# A nanobody against a PylC N-terminal domain-containing protein

The starting design is a nanobody (VHH) of 126 residues, modelled with its CDR2 and CDR3 loops lying against a largely helical face of the target, a PylC N-terminal domain-containing protein from Bacteroidota. All structures here are predicted, and every effect on binding is computed from them rather than measured.

Target sequence: MNILITAANSAEAHRLKNQLNTENIILGDYLELPAFMLKSANMIRLPNPISLSYTHEMLTLCLDKEIKKVYALREEELTNLVKAEQLFGEYGIEVVHGS

Starting nanobody sequence: QVQLQESGGGLVQAGGSLTLSCAVSGLTFSTSIMGWFRQAPGKEREFVAAIFVREGYAYYTDSVKGRFTISRDNAKNTVFLQMNSLKPEDTAVYYCAAGSVGRGRSLRKPSYAEYWGQGTQVTVSS

In silico complex, binder last:
Amino acid sequence: MNILITAANSAEAHRLKNQLNTENIILGDYLELPAFMLKSANMIRLPNPISLSYTHEMLTLCLDKEIKKVYALREEELTNLVKAEQLFGEYGIEVVHGS
Amino acid sequence: QVQLQESGGGLVQAGGSLTLSCAVSGLTFSTSIMGWFRQAPGKEREFVAAIFVREGYAYYTDSVKGRFTISRDNAKNTVFLQMNSLKPEDTAVYYCAAGSVGRGRSLRKPSYAEYWGQGTQVTVSS
Repeated sequence: MNILITAANSAEAHRLKNQLNTENIILGDYLELPAFMLKSANMIRLPNPISLSYTHEMLTLCLDKEIKKVYALREEELTNLVKAEQLFGEYGIEVVHGS
Repeated sequence: QVQLQESGGGLVQAGGSLTLSCAVSGLTFSTSIMGWFRQAPGKEREFVAAIFVREGYAYYTDSVKGRFTISRDNAKNTVFLQMNSLKPEDTAVYYCAAGSVGRGRSLRKPSYAEYWGQGTQVTVSS
């Protein structure tokens, strides 16, 4: 099972990855990532939060990658995913609220 | 017992259309992810399309986007695959598949499917 941390371009995402200290972390960002980062097995491009289907695009990606926990570090991501927290939970995925 | 029964396959000319149906019994349809896979001769079974039955959200493999549409009829416990602009490379046995909510998996891979139909042949001639 895997953990998704968003905002992979940010120092906060990398600090959280180090803090969790586990091998099952996938980083991702909806913003552009350098090509060398995208070749890493643990780095993925994410759906854009302005997509009308963002919630289901994220749900599908999480299920495709066997992600069970999402740390949404960008405000626009969290705002959308919190509204769908019950749906994600029904599919076995926890949306972690940032603080 | 769970049963998935496909129908609607056949022979069609390139550019033509077919609609596949999958009648489902023995599972809770509304909490399922339903989908279609296909297997061409000498190839591995590959994902085509799936739908979250309750939400109605559908997703597709890239090669069929814009040509194929998956849908469902909750009253009939039936999933459909409308296939338009068919190409010879769409020739395959098409399988209906089911997964359940709470397994934490999509239907993107054959190994994620819990139940399978018997398959229906689609042949697209040039």

Residues are numbered sequentially along each chain, not by an antibody scheme. The binder's CDR2 covers the target's H56, L59, T60, L63 and L87 and reaches E90 and Y91. CDR3 runs from those last two residues across to the target's D64, E66 and K68, while I33 of CDR1 rests on the target's Y91. Each design is made from, and compared with, the best one so far, called the incumbent.

## The acidic edge and the helical face

The first design carries Y112L in CDR3, where the tyrosine lies against the target's E66 and hydrogen-bonds to it. The variant shows greatly reduced predicted binding, and no reliable placement on the target emerges. Leucine is shorter and has no polar tip, so it probably leaves the carboxylate without a partner.

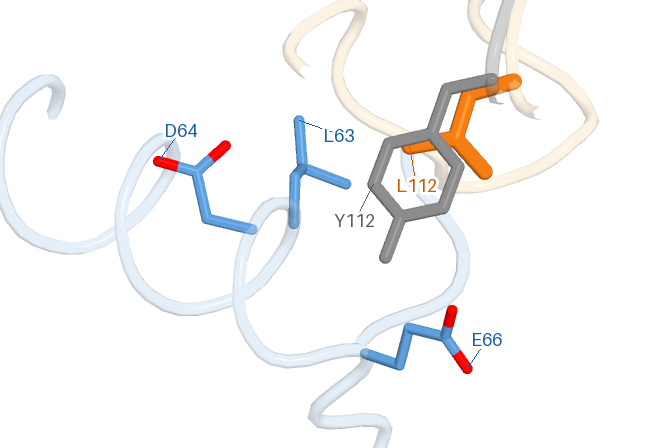
Y112L beside the target's L63, D64 and E66, with the old side chain in gray, the new one in orange and target residues in blue. These views use one predicted model apiece and draw its polar contacts as dashes; some don't hold up in repeat predictions, and the text doesn't count them.

In CDR2, Y57Q replaces a tyrosine that packs against the target's H56. Introducing it brings a steep decline in predicted binding, with the complex left uncertain. A flexible amide is presumably a poor substitute for a broad ring beside the histidine.

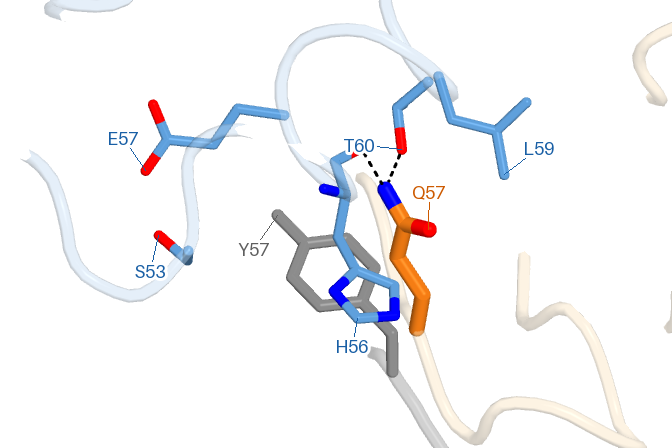
Y57Q with the target's S53, H56, E57, L59 and T60.

F52K changes the CDR2 phenylalanine that sits on the target's H56, L59 and L63. Following this replacement, the complex is predicted to be far less stable and has no well-defined arrangement. The likely cost is twofold: the leucines lose their aromatic cover, and a charge is brought to a nonpolar patch.

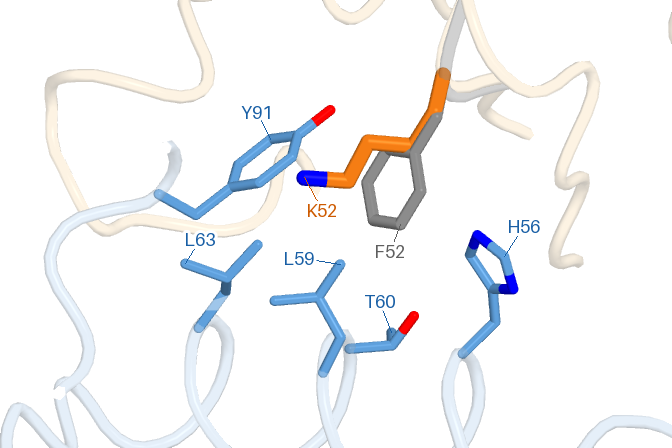
F52K, with the variant laid onto the earlier design's pose, near the target's H56, L59, T60, L63 and Y91.

The binder's R54, also in CDR2, forms a salt bridge with the target's E90, and the next design makes the replacement R54H. This seems to hurt predicted binding severely, and the nanobody finds no convincing position. Histidine is shorter and mostly uncharged at neutral pH, so it is unlikely to maintain the bridge.

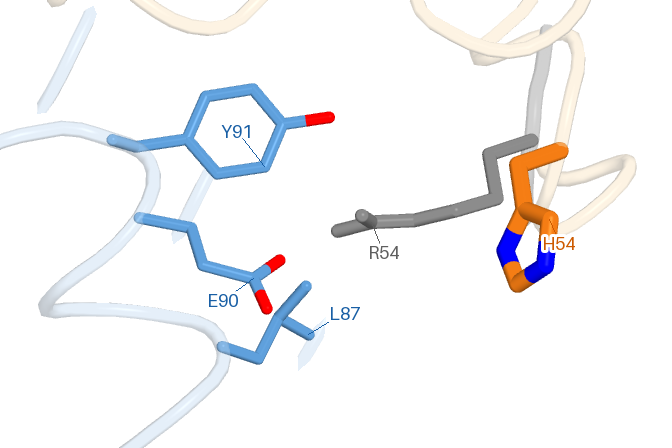
R54H with the target's L87, E90 and Y91.

Y57V returns to the binder tyrosine beside the target's H56, this time with a small nonpolar side chain. The predicted grip loosens sharply, and the binding geometry is unresolved. Since neither glutamine nor valine substitutes, the position appears to need the size or flat face of the ring.

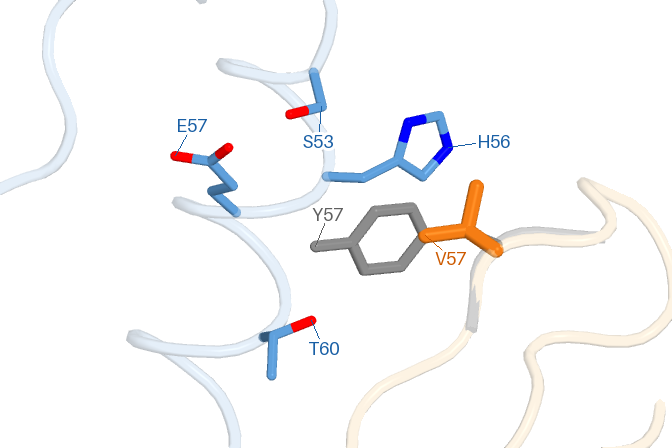
Y57V with the target's S53, H56, E57 and T60.

R108K keeps the positive charge of a CDR3 arginine that both packs against the target's D64 and forms a salt bridge with it. The variant shows much weaker predicted binding and cannot be placed with confidence. Charge alone seems insufficient, perhaps because arginine's planar guanidinium can meet both oxygens of a carboxylate in a way that lysine cannot.

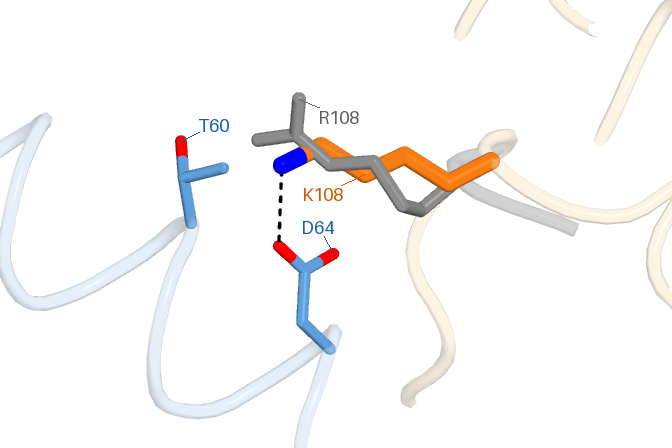
R108K with the target's T60 and D64.

## Around the target's E90 and Y91

E55N alters a CDR2 glutamate that touches the target's H56 and L87, hydrogen-bonds to its Y91 and lies close to the like charge of its E90. The result is a large decline in predicted binding, with no dependable model of the complex. Removing the charge should ease any repulsion, but asparagine is also a carbon shorter. Lost reach toward the tyrosine hydroxyl may outweigh that relief.

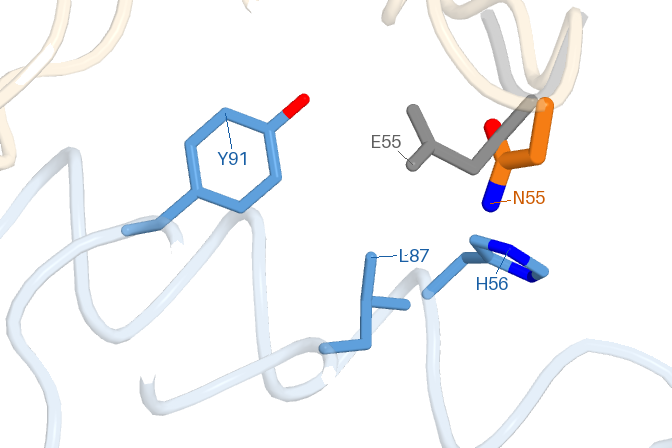
E55N with the target's H56, L87 and Y91.

V101I adds a carbon to a CDR3 side chain that rests on the target's E90 and Y91. Following it, the complex is predicted to be more stable, and this design becomes the incumbent. The isoleucine packs on Y91, and the surrounding contacts shift. The binder's F52 now meets the target's T60, its E55 packs against Y91, and its Y112 gains a hydrogen bond to the backbone of D64. The backbone of the binder's G104 loses its bond to the target's K68 and now pairs with the backbone of Y91. A slightly larger nonpolar group probably seats the loop better against the tyrosine.

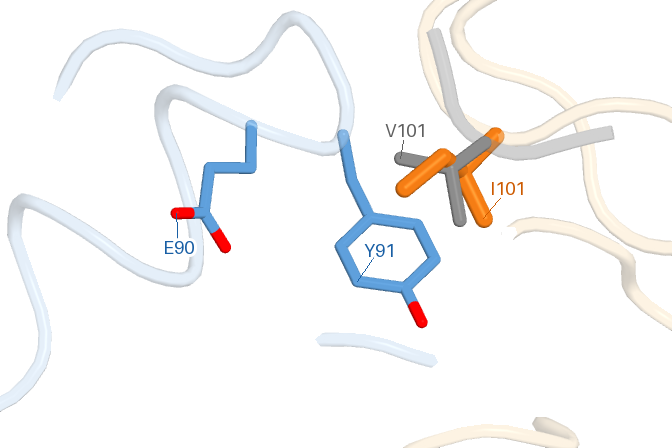
V101I with the target's E90 and Y91.

G104P replaces that CDR3 glycine, whose backbone is hydrogen-bonded to the backbone of the target's Y91. It appears to damage predicted binding badly. The proline does pack on the target's L63 and Y91, and the binder's F52 and Y57 pick up contacts with the target's H56 and S53, respectively. However, the backbone bond disappears, the binder's E55 loses both its hydrogen bond and its packing with Y91, and I101 comes away from the same ring. Proline is rigid and has no amide hydrogen, and it seems to disturb the whole arrangement around the target's tyrosine.

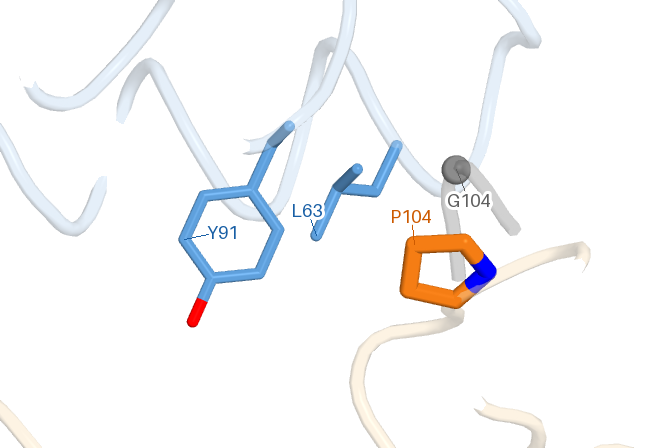
G104P, with the old binder laid onto the new pose, beside the target's L63 and Y91.

G104S puts a small polar side chain at the same point of backbone contact with the target's Y91. The predicted grip again loosens greatly, this time without a credible docked structure. Serine keeps its amide hydrogen, so that feature cannot be the whole explanation. Both replacements suggest that the loop needs glycine's conformational freedom, or that there is little room for a side chain.

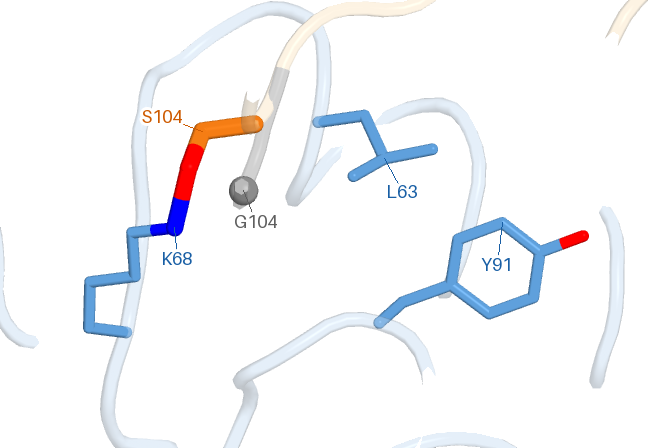
G104S with the target's L63, K68 and Y91.

I101N exchanges the binder isoleucine lying on the target's Y91 for a polar residue of similar size. The variant shows far poorer predicted binding, and its position on the target is uncertain. Valine and isoleucine both offer the ring a hydrocarbon surface, whereas an amide probably gives up water there for little return.

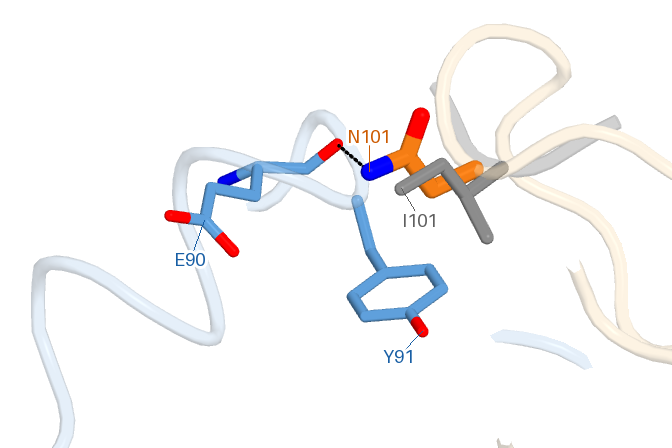
I101N with the target's E90 and Y91.

## The arginines facing the target's E90 and D64

R54K substitutes lysine for the CDR2 arginine paired with the target's E90. Predicted binding falls steeply, and no trustworthy pose remains. With histidine also unable to stand in, the inference is that this bridge depends on arginine's reach and hydrogen-bonding geometry as well as its charge.

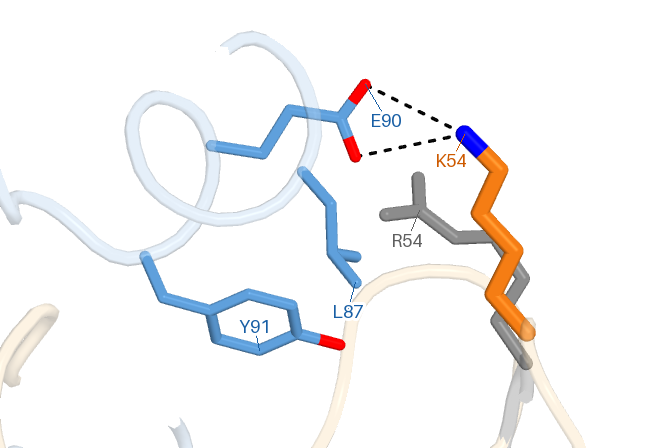
R54K with the target's L87, E90 and Y91.

R108I places a branched hydrocarbon where the binder's arginine lies against the target's D64 and pairs with its charge. The complex is predicted to be much less stable, and its geometry is unsettled. Isoleucine could supply packing, and lysine could supply charge, but the aspartate apparently favors the guanidinium that both lack.

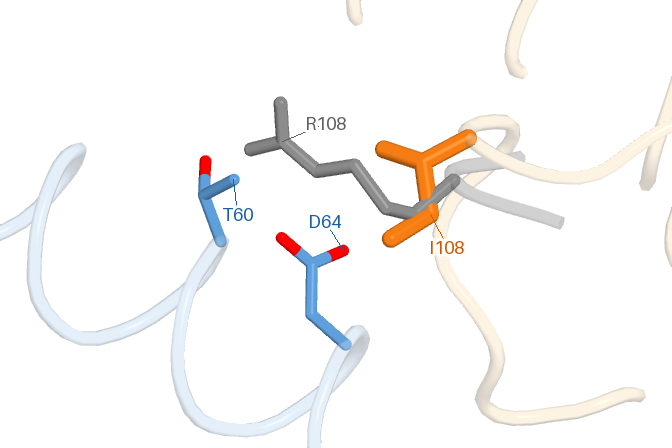
R108I with the target's T60 and D64.

## Across CDR2 and CDR3

The next design combines E55D, I101V and Y112R. In the incumbent, E55 touches the target's H56, L87 and Y91 and hydrogen-bonds to Y91, I101 packs on Y91, and Y112 bonds to E66 and the backbone of D64. Together the replacements seem to hurt predicted binding greatly, leaving no reliable complex. The return to valine undoes an earlier gain, and aspartate shortens position 55 as asparagine did, but the loss cannot be assigned to any one change.

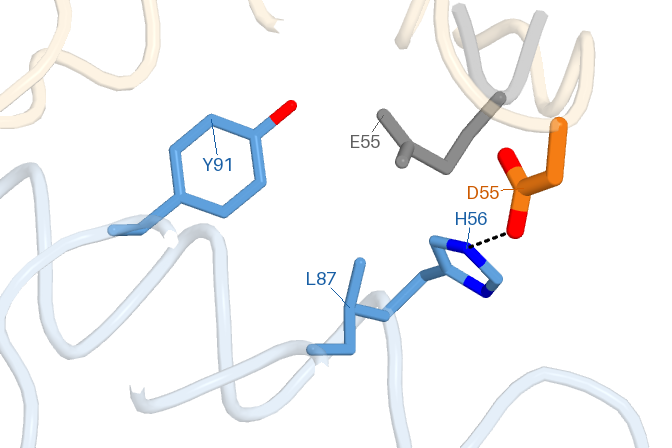
E55D with the target's H56, L87 and Y91.

Another design joins F52W, G104D and Y112F. The incumbent's F52 covers the target's L59, T60, L63 and Y91, its G104 pairs with the backbone of Y91, and its Y112 bonds to E66 and the backbone of D64. The predicted grip loosens drastically, and the nanobody cannot be confidently positioned. Tryptophan may crowd the patch, aspartate adds a side chain where serine and proline were unfavorable, and phenylalanine lacks the bonding hydroxyl. Their separate effects are unknown.

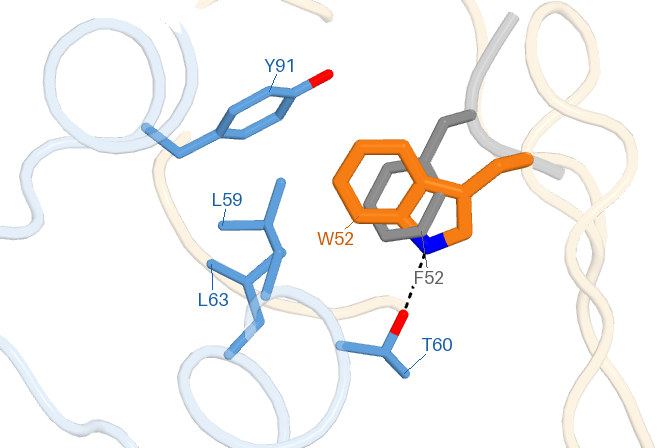
F52W with the target's L59, T60, L63 and Y91.

## The CDR3 loop and its surroundings

G99I introduces a bulky side chain near the start of CDR3, at a glycine with no consistent contact with the target. The variant shows improved predicted binding and becomes the incumbent, retaining I101. The isoleucine makes no consistent target contact either, so the contacts do not explain the gain. It may stiffen or support the loop, though this is conjecture.

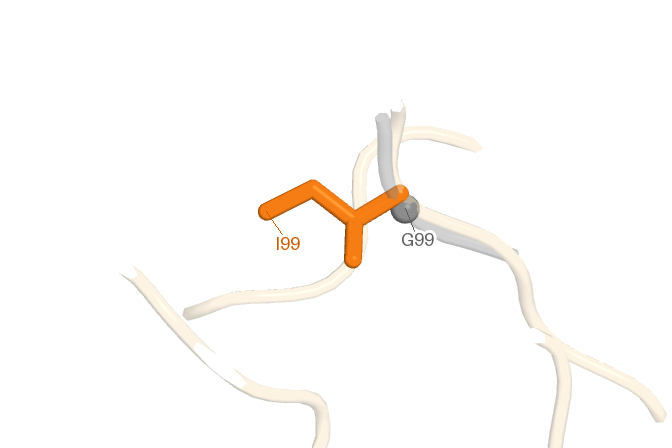
G99I, with no target residue close enough to be drawn.

M34T, R103G and Y112R are then made together. The binder's M34, in CDR1, has no lasting contact with the target, R103 only grazes the target's K68, and Y112 packs on E66 while bonding to it and to the backbone of D64. Predicted binding improves, and the new incumbent carries all three replacements alongside I99 and I101.

The binder's R112 keeps the bond to the D64 backbone and the packing on E66, and it now forms a salt bridge with that glutamate. T34 stays out of steady contact, G103 brushes the target's K68 and Y91, and the binder's E55 no longer packs on H56. The new charge pair is a plausible benefit, as is removing an arginine near a target lysine, but neither is isolated. Y112R was also present in an unfavorable combination, so it does not guarantee a gain.

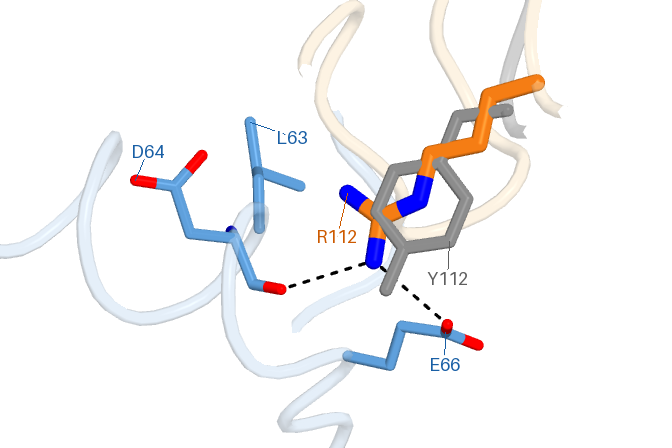
Y112R with the target's L63, D64 and E66.

R105Y replaces a CDR3 arginine that packs against the target's E66. The complex is predicted to be less stable, and the incumbent stands. The tyrosine still packs on E66, and the binder's K109 gains a salt bridge to it, but R112 loses its packing there and its bond to the backbone of the target's D64. The ring probably unsettles R112, a cost that the new bridge does not appear to repay.

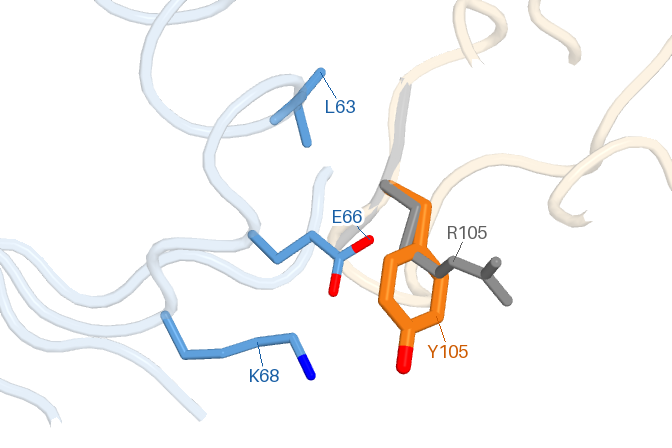
R105Y with the target's L63, E66 and K68.

A further design combines E55D, G102S and R112D. The incumbent's E55 lies on the target's L87 and Y91 and hydrogen-bonds to the latter, G102 lightly touches E90, Y91 and G92, and R112 engages E66 and the backbone of D64. The set seems to weaken predicted binding severely, and no dependable pose is found. Aspartate at 112 would set a negative charge against the target's acidic edge, and position 55 is shortened again, although the individual contributions cannot be separated.

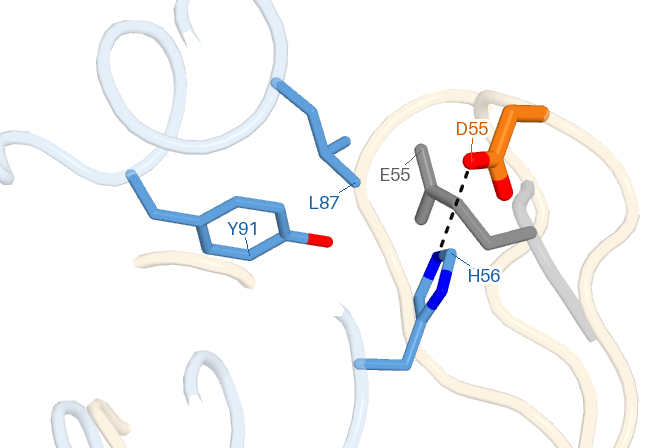
E55D with the target's H56, L87 and Y91.

## What the target asks of a binder

The best design overall carries M34T, G99I, V101I, R103G and Y112R. It is predicted to bind far better than the starting nanobody, and its interface is modelled with confidence.

Final nanobody sequence: QVQLQESGGGLVQAGGSLTLSCAVSGLTFSTSITGWFRQAPGKEREFVAAIFVREGYAYYTDSVKGRFTISRDNAKNTVFLQMNSLKPEDTAVYYCAAISIGGGRSLRKPSRAEYWGQGTQVTVSS

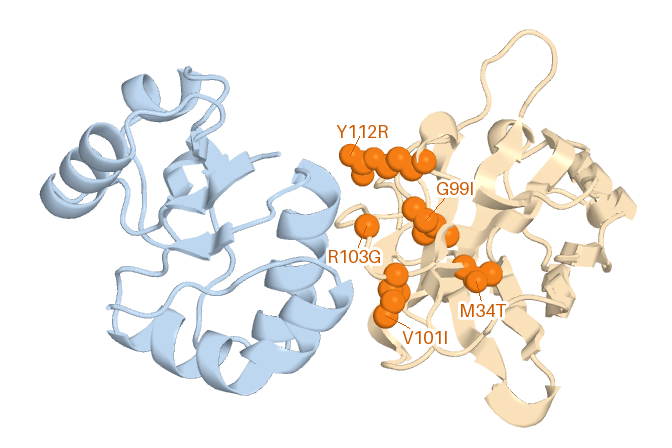
The whole final complex, with the target in pale blue, the binder in pale orange and the side chains that differ from the start as orange spheres.

The predictions favor a binder that covers the target's nonpolar center and pairs with the acids on either side. On the helical face, this means phenylalanine at binder position 52, over the target's L59, T60, L63 and Y91, and tyrosine at 57, against H56 and L59. The target's Y91 is a hub, best served by isoleucine at binder position 101, a glutamate at 55 long enough to hydrogen-bond to it, and glycine at 104 for close backbone pairing.

At the edges, the predictions favor arginine at binder position 54 for the target's E90 and at 108 for D64, with lysine an inadequate substitute at either. The target's E66 suits a long hydrogen-bond donor at binder position 112, either tyrosine or the arginine of the best design, with arginine preferred over tyrosine at 105. Isoleucine at binder position 99 is favored despite making no steady contact, while T34 and G103 are supported only in combination with R112.

The changes to avoid, on these predictions, are charged or polar groups at binder positions 52 and 101, loss of the ring at 57, shortening at 55, a side chain at 104, and a nonpolar or, probably, acidic residue at 112.